# Shaping a helical minibinder against ribosome-binding factor A

The site on bacterial ribosome-binding factor A posed a problem of mixed chemistry: exposed hydrophobic side chains lay among hydroxyls, backbone groups and charges, and a 75-residue binder had to accommodate both kinds of surface with two helices.

Target sequence: MDNFQFKRSDRVAQQIQDIISNIIATKVIVQGLGLATITKVKTSQNLRFSRIYLSFMGNSIVPEELIILMNRNVKEYRFHLGKELQIKYVPQIKFYHDNTFEEMEKISNLINKSKTDGTNAD

Starting binder: QKKKDEKATKESYKKLNSLFREAIKLSRELKSSKSGNKKSQRKLPKSIKKIFQRLKKAFQKFLKRIKKARKKKSQ

The predicted pose of the binder on its target:
């Protein structure tokens, strides 16, 4: 057997990641949202709850507010999950902010600003 | 009909998202600091800087393409 148990929760988590990523892609195109990507999905073993972690780029709205908005629209996301998942009960979902990219982008900008401040026109 | 356009747009977004995920992966590795190298923190690795620049440019190009497609529809 491999080191990672083939848990049904991990398989469902991957399916949730794929489905939600497609929905996010559509929303970026239609609503002019910035880039958002799922960094991790944790689904409970009983398949009743999934935590979805997101990173953001290029949004005028701060990530904290984007997460609030996405959590207000959970019914829409669960509707799409119900259409594609082959399980009786669609998990409750909640979106969380993963700020790893924003922290590194901030560090990157500070370093570049001190070195190339005279030439950068961002 | 419109499925071809939607599929092509989603594929373009998937490529952009792949760059974004790679940038996040590199950021996570640097933040963990498993190597504990203080000198590397002063110099951001060129691979991370390159990916950030590629991601920013790819995203702007993607947005311009969507804007052109929408302007074409308004004819």
């Amino acid at each position: 057997m491999d080191n990672f148990q083939f848990k049904r929760s991990d398989r469902v988590a991957q399916q949730i990641q794929d489905i939600i990523s497609n929905i996010i892609a559509t929303k970026v195109i239609v609503q002019g949202l910035g880039l958002a990507t799922i960094t991790k999905v944790k689904t409970s073993q009983n398949l009743r709850f999934s935590r979805i972690y997101l990173s953001f780029m290029g949004n005028s709205i701060v990530p904290e507010e984007l997460i609030i908005l996405m959590n207000r629209n959970v019914k829409e996301y669960r509707f799409h999950l119900g259409k594609e998942l082959q399980i009786k009960y669609v998990p409750q979902i909640k979106f969380y902010h993963d700020n790893t990219f924003e922290e590194m982008e901030k560090i990157s900008n500070l370093i570049n600003k001190s070195k190339t401040d005279g030439t950068n026109a961002d | 009909q419109k499925k071809k356009d939607e599929k092509a747009t989603k594929e373009s977004y998937k490529k952009l998202n792949s760059l974004f995920r790679e940038a996040i992966k590199l950021s996570r590795e640097l933040k963990s600091s498993k190597s504990g190298n203080k000198k590397s923190q002063r110099k951001l690795p060129k691979s991370i800087k390159k990916i950030f620049q590629r991601l920013k440019k790819a995203f702007q190009k993607f947005l311009k393409r969507i804007k052109k497609a929408r302007k074409k529809k308004s004819q």

All structures and effects came from computation, not experiment. In each round, a script made substitutions in the best design so far, and only predicted improvements were carried forward.

## 1. p.Phe20Val/p.Arg21Leu/p.Phe52Leu

In the binder's first helix, Phe20 covered target Leu35, Thr37, Met57, Phe101 and their neighbours, while Arg21 hydrogen-bonded to the target's Ile38 backbone. Phe52, in the second helix, met target Phe101, Met104, Glu105 and Ser108. In this variant, the predicted interaction was strengthened, and all three substitutions were kept.

Val20 retained target Thr37 and Phe101, Leu21 touched Thr37, and Leu52 retained Phe101 and Met104. Smaller side chains may have seated the helices better, though none was tested alone.

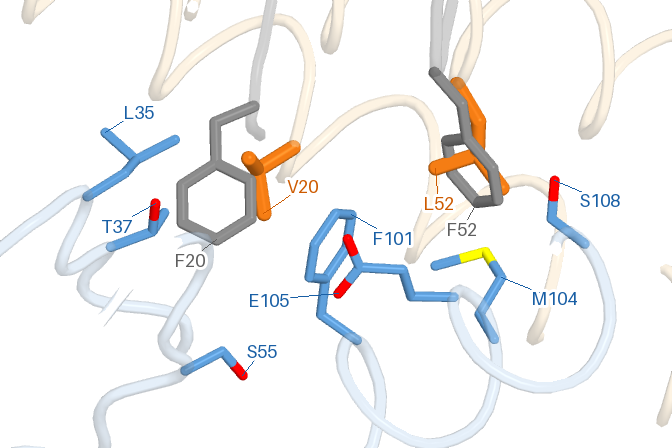
Binder p.Phe20Val/p.Phe52Leu near target Thr37, Phe101 and Met104, with old side chains gray, new ones orange and target residues blue. Each close-up shows one of several predicted models, with close polar atoms joined by dashes; the text counts only contacts that most of the models share.

## 2. p.Tyr13Ala

Binder Tyr13 lay against target Ile24, Ala25, Val28 and Leu35 and hydrogen-bonded to the Ala36 backbone. Once alanine was introduced, the modelled interaction weakened.

The binder could no longer be placed reliably, presumably because a methyl group replaced neither the ring's packing nor its hydrogen bond.

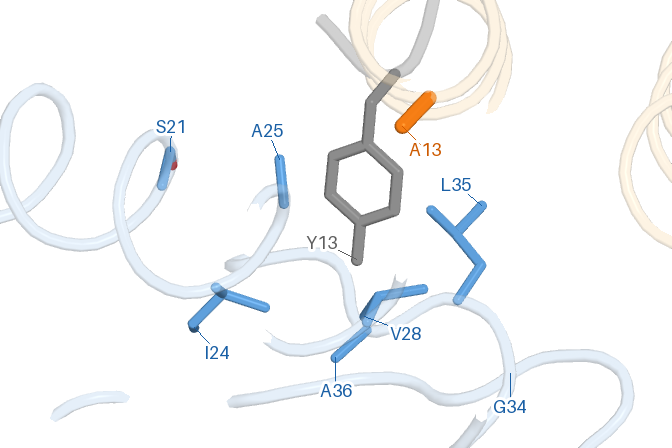
Binder p.Tyr13Ala near target Ala25, Leu35 and Ala36.

## 3. p.Asn17Leu/p.Ile66Leu/p.Arg70Phe

Binder Asn17 hydrogen-bonded to target Thr37, while Ile66 grazed target Val28 and Arg70 grazed Ile29 and Val30. Together, the substitutions amounted to a large predicted loss for binding.

No dependable binding arrangement emerged. Leucine could not supply the Asn17 hydrogen bond, a plausible cause that was not isolated.

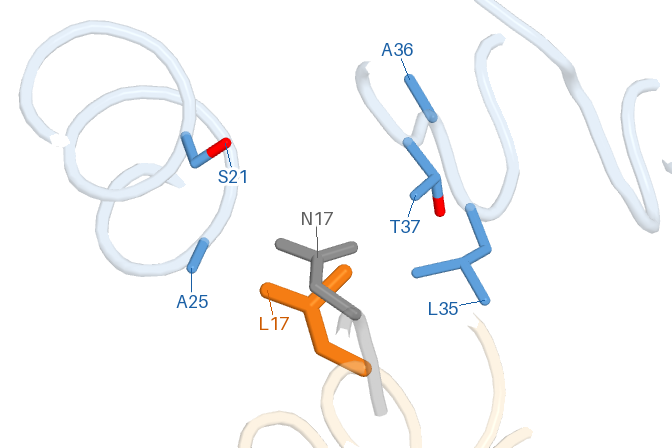
Binder p.Asn17Leu near target Ser21 and Thr37.

## 4. p.Tyr13Asn

This round again replaced the binder ring lying between target Ala25 and Leu35. The variant was a comparable predicted hit to the best design so far and was not kept.

The binder shifted. Asn13 touched target Ala25 and hydrogen-bonded to the side chain and backbone of Ser21, while binder Glu6 gained a salt bridge with target Lys27. These polar contacts apparently compensated for the ring.

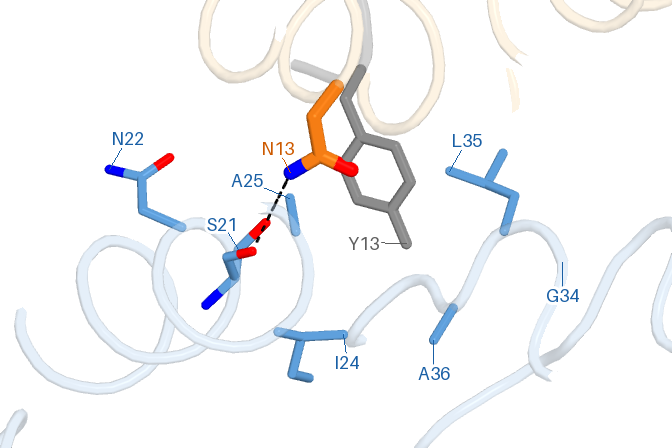
Binder p.Tyr13Asn near target Ser21 and Ala25.

## 5. p.Tyr13Gly/p.Leu21Arg

Binder Tyr13 still reached the target's Ala36 backbone, and Leu21 rested on target Thr37. With both replaced, the binder ended up binding far worse in the prediction.

Its position became uncertain. Glycine offered neither tyrosine's surface nor asparagine's hydrogen bonds and may have loosened the helix, although the returning arginine could have contributed.

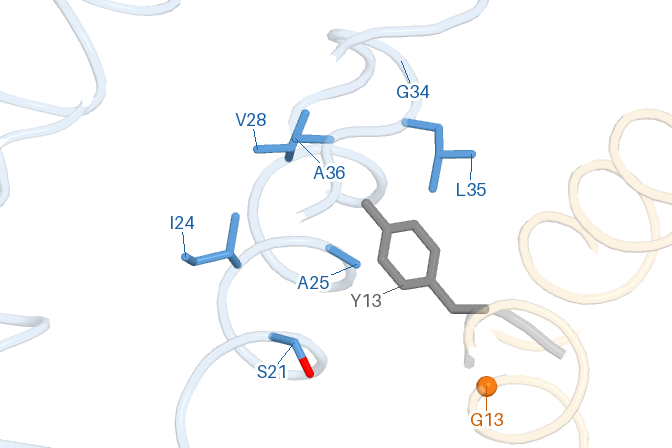
Binder p.Tyr13Gly near target Ala25, Val28 and Leu35.

## 6. p.Glu6Ile/p.Arg28Lys/p.Lys49Arg

Binder Glu6 and Arg28 only brushed target Ile29 and Asp98, respectively, and Lys49 leaned on target Ile111. The substitutions left predicted affinity about the same and were set aside.

Ile6 stayed marginal, Lys28 had no lasting contact, and Arg49 skimmed target Ile111 and Asn112. These positions seemed to contribute little at this stage.

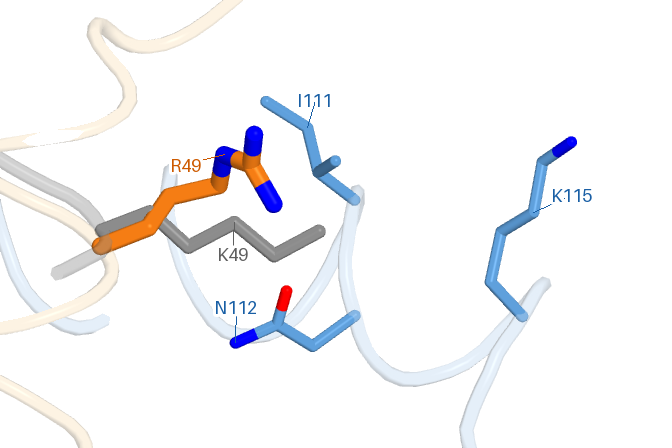
Binder p.Lys49Arg near target Ile111, Asn112 and Lys115.

## 7. p.Thr9Trp/p.Lys49Asn/p.Leu52Trp

Binder Thr9 touched target Ile29, Lys49 touched Ile111, and Leu52 met Phe101 and Met104. In this variant, the computed interaction was weakened.

Both tryptophans reached more of the target, and Asn49 hydrogen-bonded to target Ser108. However, the binder shifted, and its Leu21, Ile24 and Ser27 lost contacts. The added bulk may have displaced the first helix.

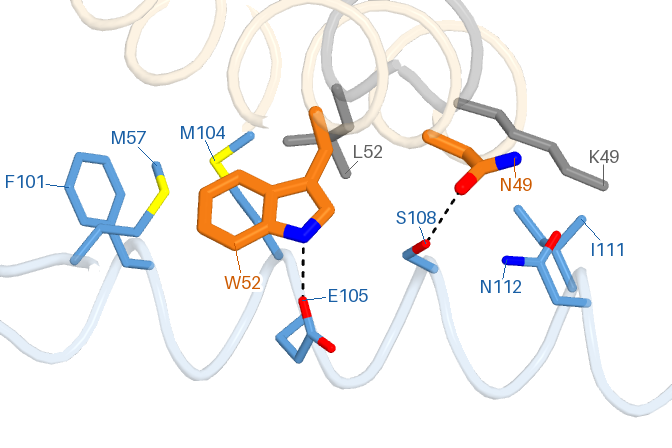
Binder p.Leu52Trp/p.Lys49Asn near target Phe101, Met104 and Ser108.

## 8. p.Tyr13Asn/p.Ser27Tyr

Binder Tyr13 occupied the target patch around Ala25, while Ser27, further along the helix, touched target Met104. Once both substitutions were introduced, the predicted interaction strengthened, and they were kept.

Asn13 again bonded to target Ser21, and the salt bridge from binder Glu6 to target Lys27 reappeared. Tyr27 spread over target Thr100, Glu103, Met104 and Ile107, hydrogen-bonding to Glu103. Since Asn13 alone had been neutral, the tyrosine probably supplied the gain, its ring and hydroxyl suiting this partly polar helix face.

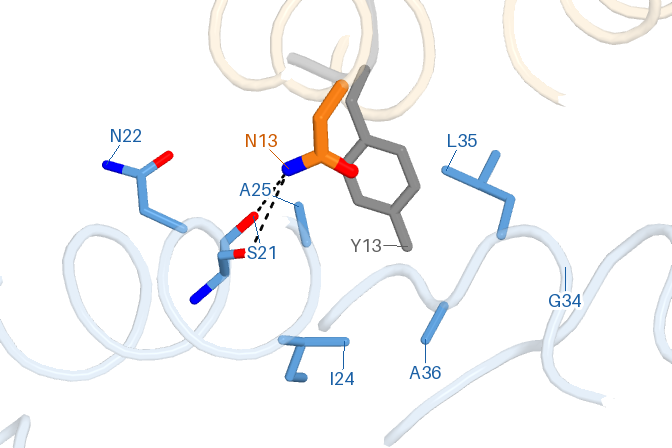
Binder p.Tyr13Asn near target Ser21, Asn22 and Ala25.

## 9. p.Lys38Arg

Binder Lys38, in the second helix, had no persistent target contact. Its replacement was a predicted loss for binding.

Arg38 made no lasting contact either, yet binder Asn13 and Asn17 lost hydrogen bonds to target Ser21. Local contacts did not explain this distant effect.

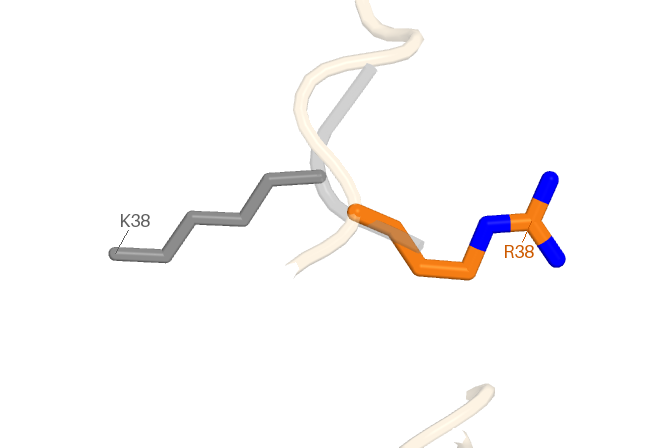
Binder p.Lys38Arg, with no target residue close enough to be drawn.

## 10. p.Tyr27Phe/p.Leu52Glu/p.Leu55Glu

Binder Tyr27 hydrogen-bonded to target Glu103, Leu52 touched target Phe101, and Leu55 touched Met57 and Phe101. The variant was a much weaker predicted hit than the best design so far.

No trustworthy complex was obtained. Placing carboxylates against a hydrophobic patch was probably costly, though the missing hydroxyl could also have mattered.

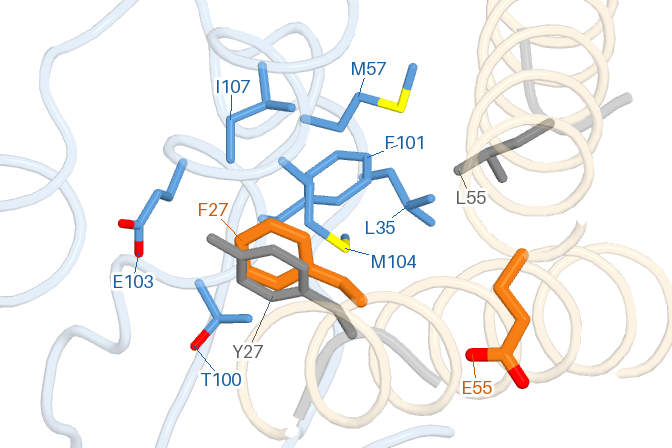
Binder p.Tyr27Phe/p.Leu55Glu near target Met57, Phe101 and Glu103.

## 11. p.Arg70Leu

Binder Arg70, late in the second helix, hydrogen-bonded to the backbone of target loop residue Leu33. With leucine there, the binder ended up binding much worse in the model.

Leu70 only grazed target Val30, the binder shifted, and its Glu6 lost target Lys27. Arginine's long hydrogen-bond donor had apparently anchored this end.

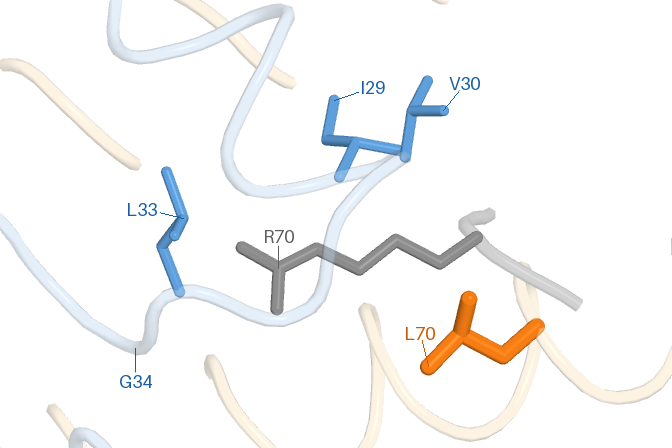
Binder p.Arg70Leu near target Val30 and Leu33.

## 12. p.Pro45Ile

Binder Pro45, in the second helix, had no stable contact with the target. The substitution increased predicted affinity and was kept.

Ile45 met target Ile111, and binder Lys49 gained a hydrogen bond to target Asn112, although binder Leu44 lost contacts. Hydrophobic pairing, a more regular helix without proline, or both may have helped.

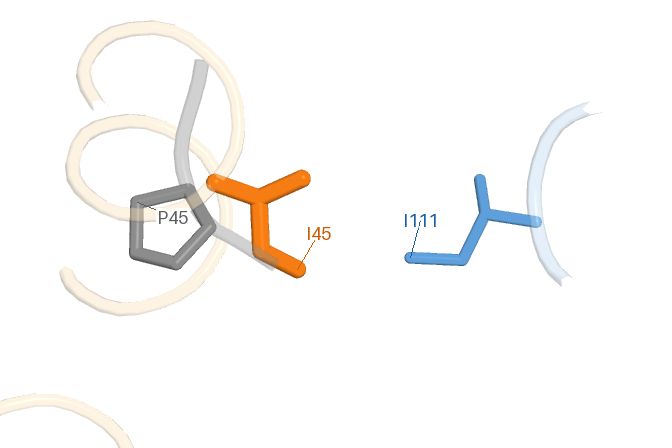
Binder p.Pro45Ile near target Ile111.

## 13. p.Glu6Val/p.Leu16Phe

Binder Glu6 touched target Thr26 and paired with Lys27, while Leu16 rested on target Leu35. In this variant, the predicted interaction was greatly weakened.

Phe16 additionally reached target Met57, but Val6 lost contact, and hydrogen bonds to target Ser21 disappeared. Crowding or the lost salt bridge could have been responsible; Glu6 had lacked that bridge when replaced in round 6.

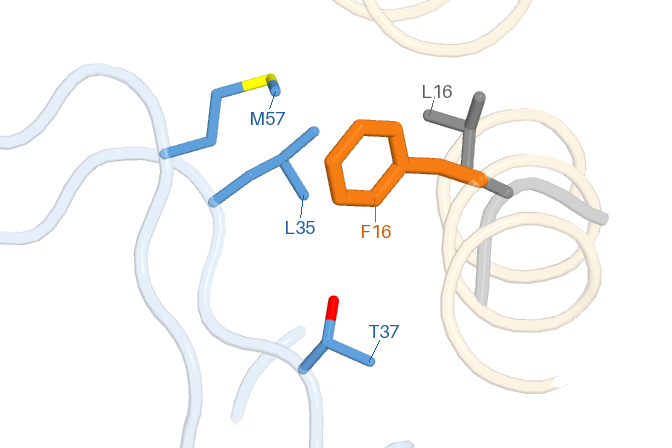
Binder p.Leu16Phe near target Leu35 and Met57.

## 14. p.Lys10Gly/p.Leu16Ala/p.Leu63Met

Binder Lys10 lay against target Asn22 and Thr26, Leu16 touched Leu35, and Leu63 had no regular partner. Once the substitutions were introduced, the computed interaction strengthened, and all were kept.

Gly10 made only glancing contact, Ala16 retained target Leu35, and Met63 reached target Gly34. Binder Ile24 and Phe62 gained target Phe101 and Ala25, respectively. Trimming the first helix may have allowed a closer fit, but individual contributions were unresolved.

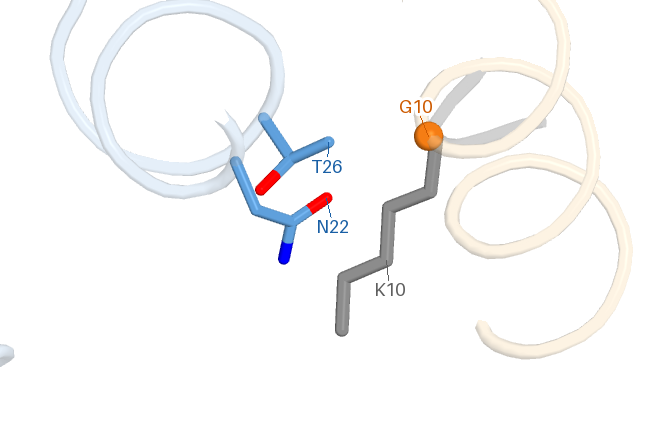
Binder p.Lys10Gly near target Asn22 and Thr26.

## 15. p.Leu55Lys

Binder Leu55 sat against target Met57 and Phe101. Lysine there was a large predicted loss for binding.

Lys55 held no lasting contact, and binder Val20 and Ile24 lost target Phe101. Together with round 10, this suggested that the patch tolerated neither charge.

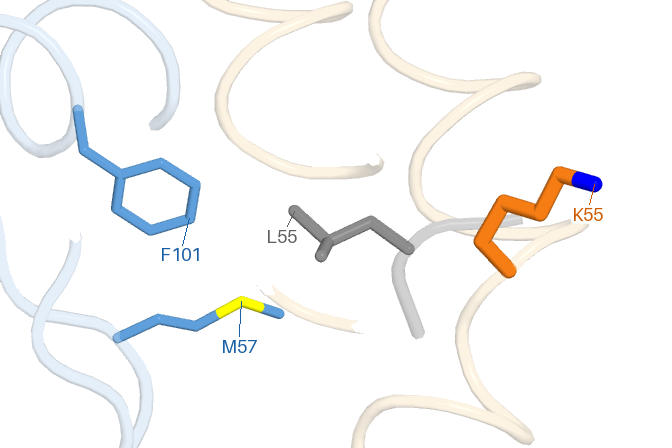
Binder p.Leu55Lys near target Met57 and Phe101.

## 16. p.Val20Tyr/p.Leu21Asn

Binder Val20 touched target Thr37 and Phe101, and Leu21 covered Thr37 and Thr39 on a target strand. The variant was a weaker predicted hit than the best design so far.

Tyr20 hydrogen-bonded to target Ser55, but Asn21 made only faint contact, and binder Arg28 and Lys31 lost salt bridges to target Asp98 and Glu103. Consistent with round 1, a ring at position 20 may have been too bulky, though it was never tested separately.

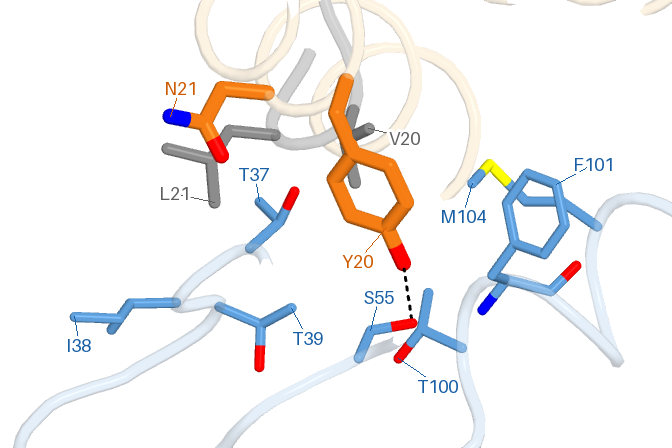
Binder p.Val20Tyr/p.Leu21Asn near target Thr37, Ser55 and Phe101.

## 17. p.Lys50Glu/p.Ala69Leu

Neither Lys50 nor Ala69, both in the binder's second helix, consistently touched the target. The substituted binder was predicted to bind about as well as before and was not kept.

Glu50 remained uninvolved. Leu69 reached target Thr26 as binder Glu6 lost it, perhaps an even trade.

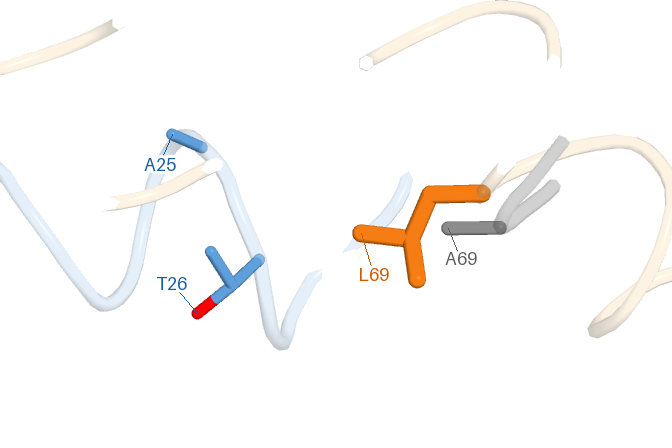
Binder p.Ala69Leu near target Ala25 and Thr26.

## What the predictions favored

The best design came from round 14 and combined the substitutions of rounds 1, 8, 12 and 14. It had a confidently modelled interface and far better predicted binding than the start.

Final binder: QKKKDEKATGESNKKANSLVLEAIKLYRELKSSKSGNKKSQRKLIKSIKKILQRLKKAFQKFMKRIKKARKKKSQ

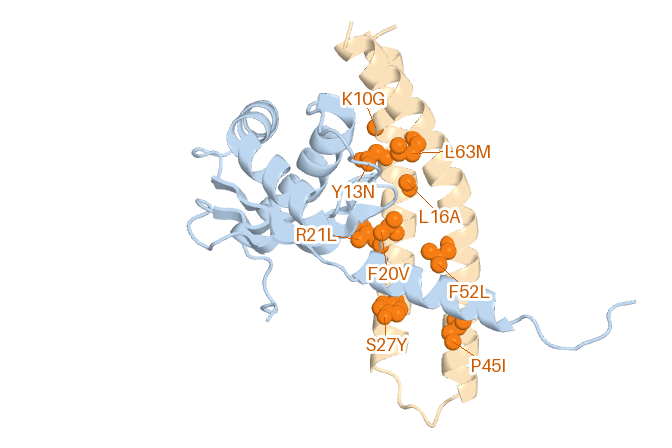
The final complex, with the target pale blue, the binder pale orange and side chains that differ from the start as orange spheres.

The predictions favored compact hydrophobic residues at binder positions 16, 20, 21, 24, 52 and 55, facing target Leu35, Thr37, Met57 and Phe101, with binder Phe59 alongside. Tyrosine suited binder position 27, over target Met104 and Ile107. Isoleucine was preferred to proline at binder position 45, although its contact with target Ile111 was not prominent in the final model.

Around this core, the predictions favored hydrogen bonds from binder Asn13 and Asn17 to target Ser21 and Thr37, and from binder Arg70 to the target's Leu33 backbone. Binder Glu6, Arg28 and Lys31 complemented target Lys27, Asp98 and Glu103, though none was tested alone.

The models argued against charge at binder position 55, tiny side chains at 13 and hydrophobic replacements at 70. Variants with large rings at 16, 20 or 52 also fared worse, always alongside other substitutions, which suggested that extra contact was of little use when it disturbed the fit elsewhere.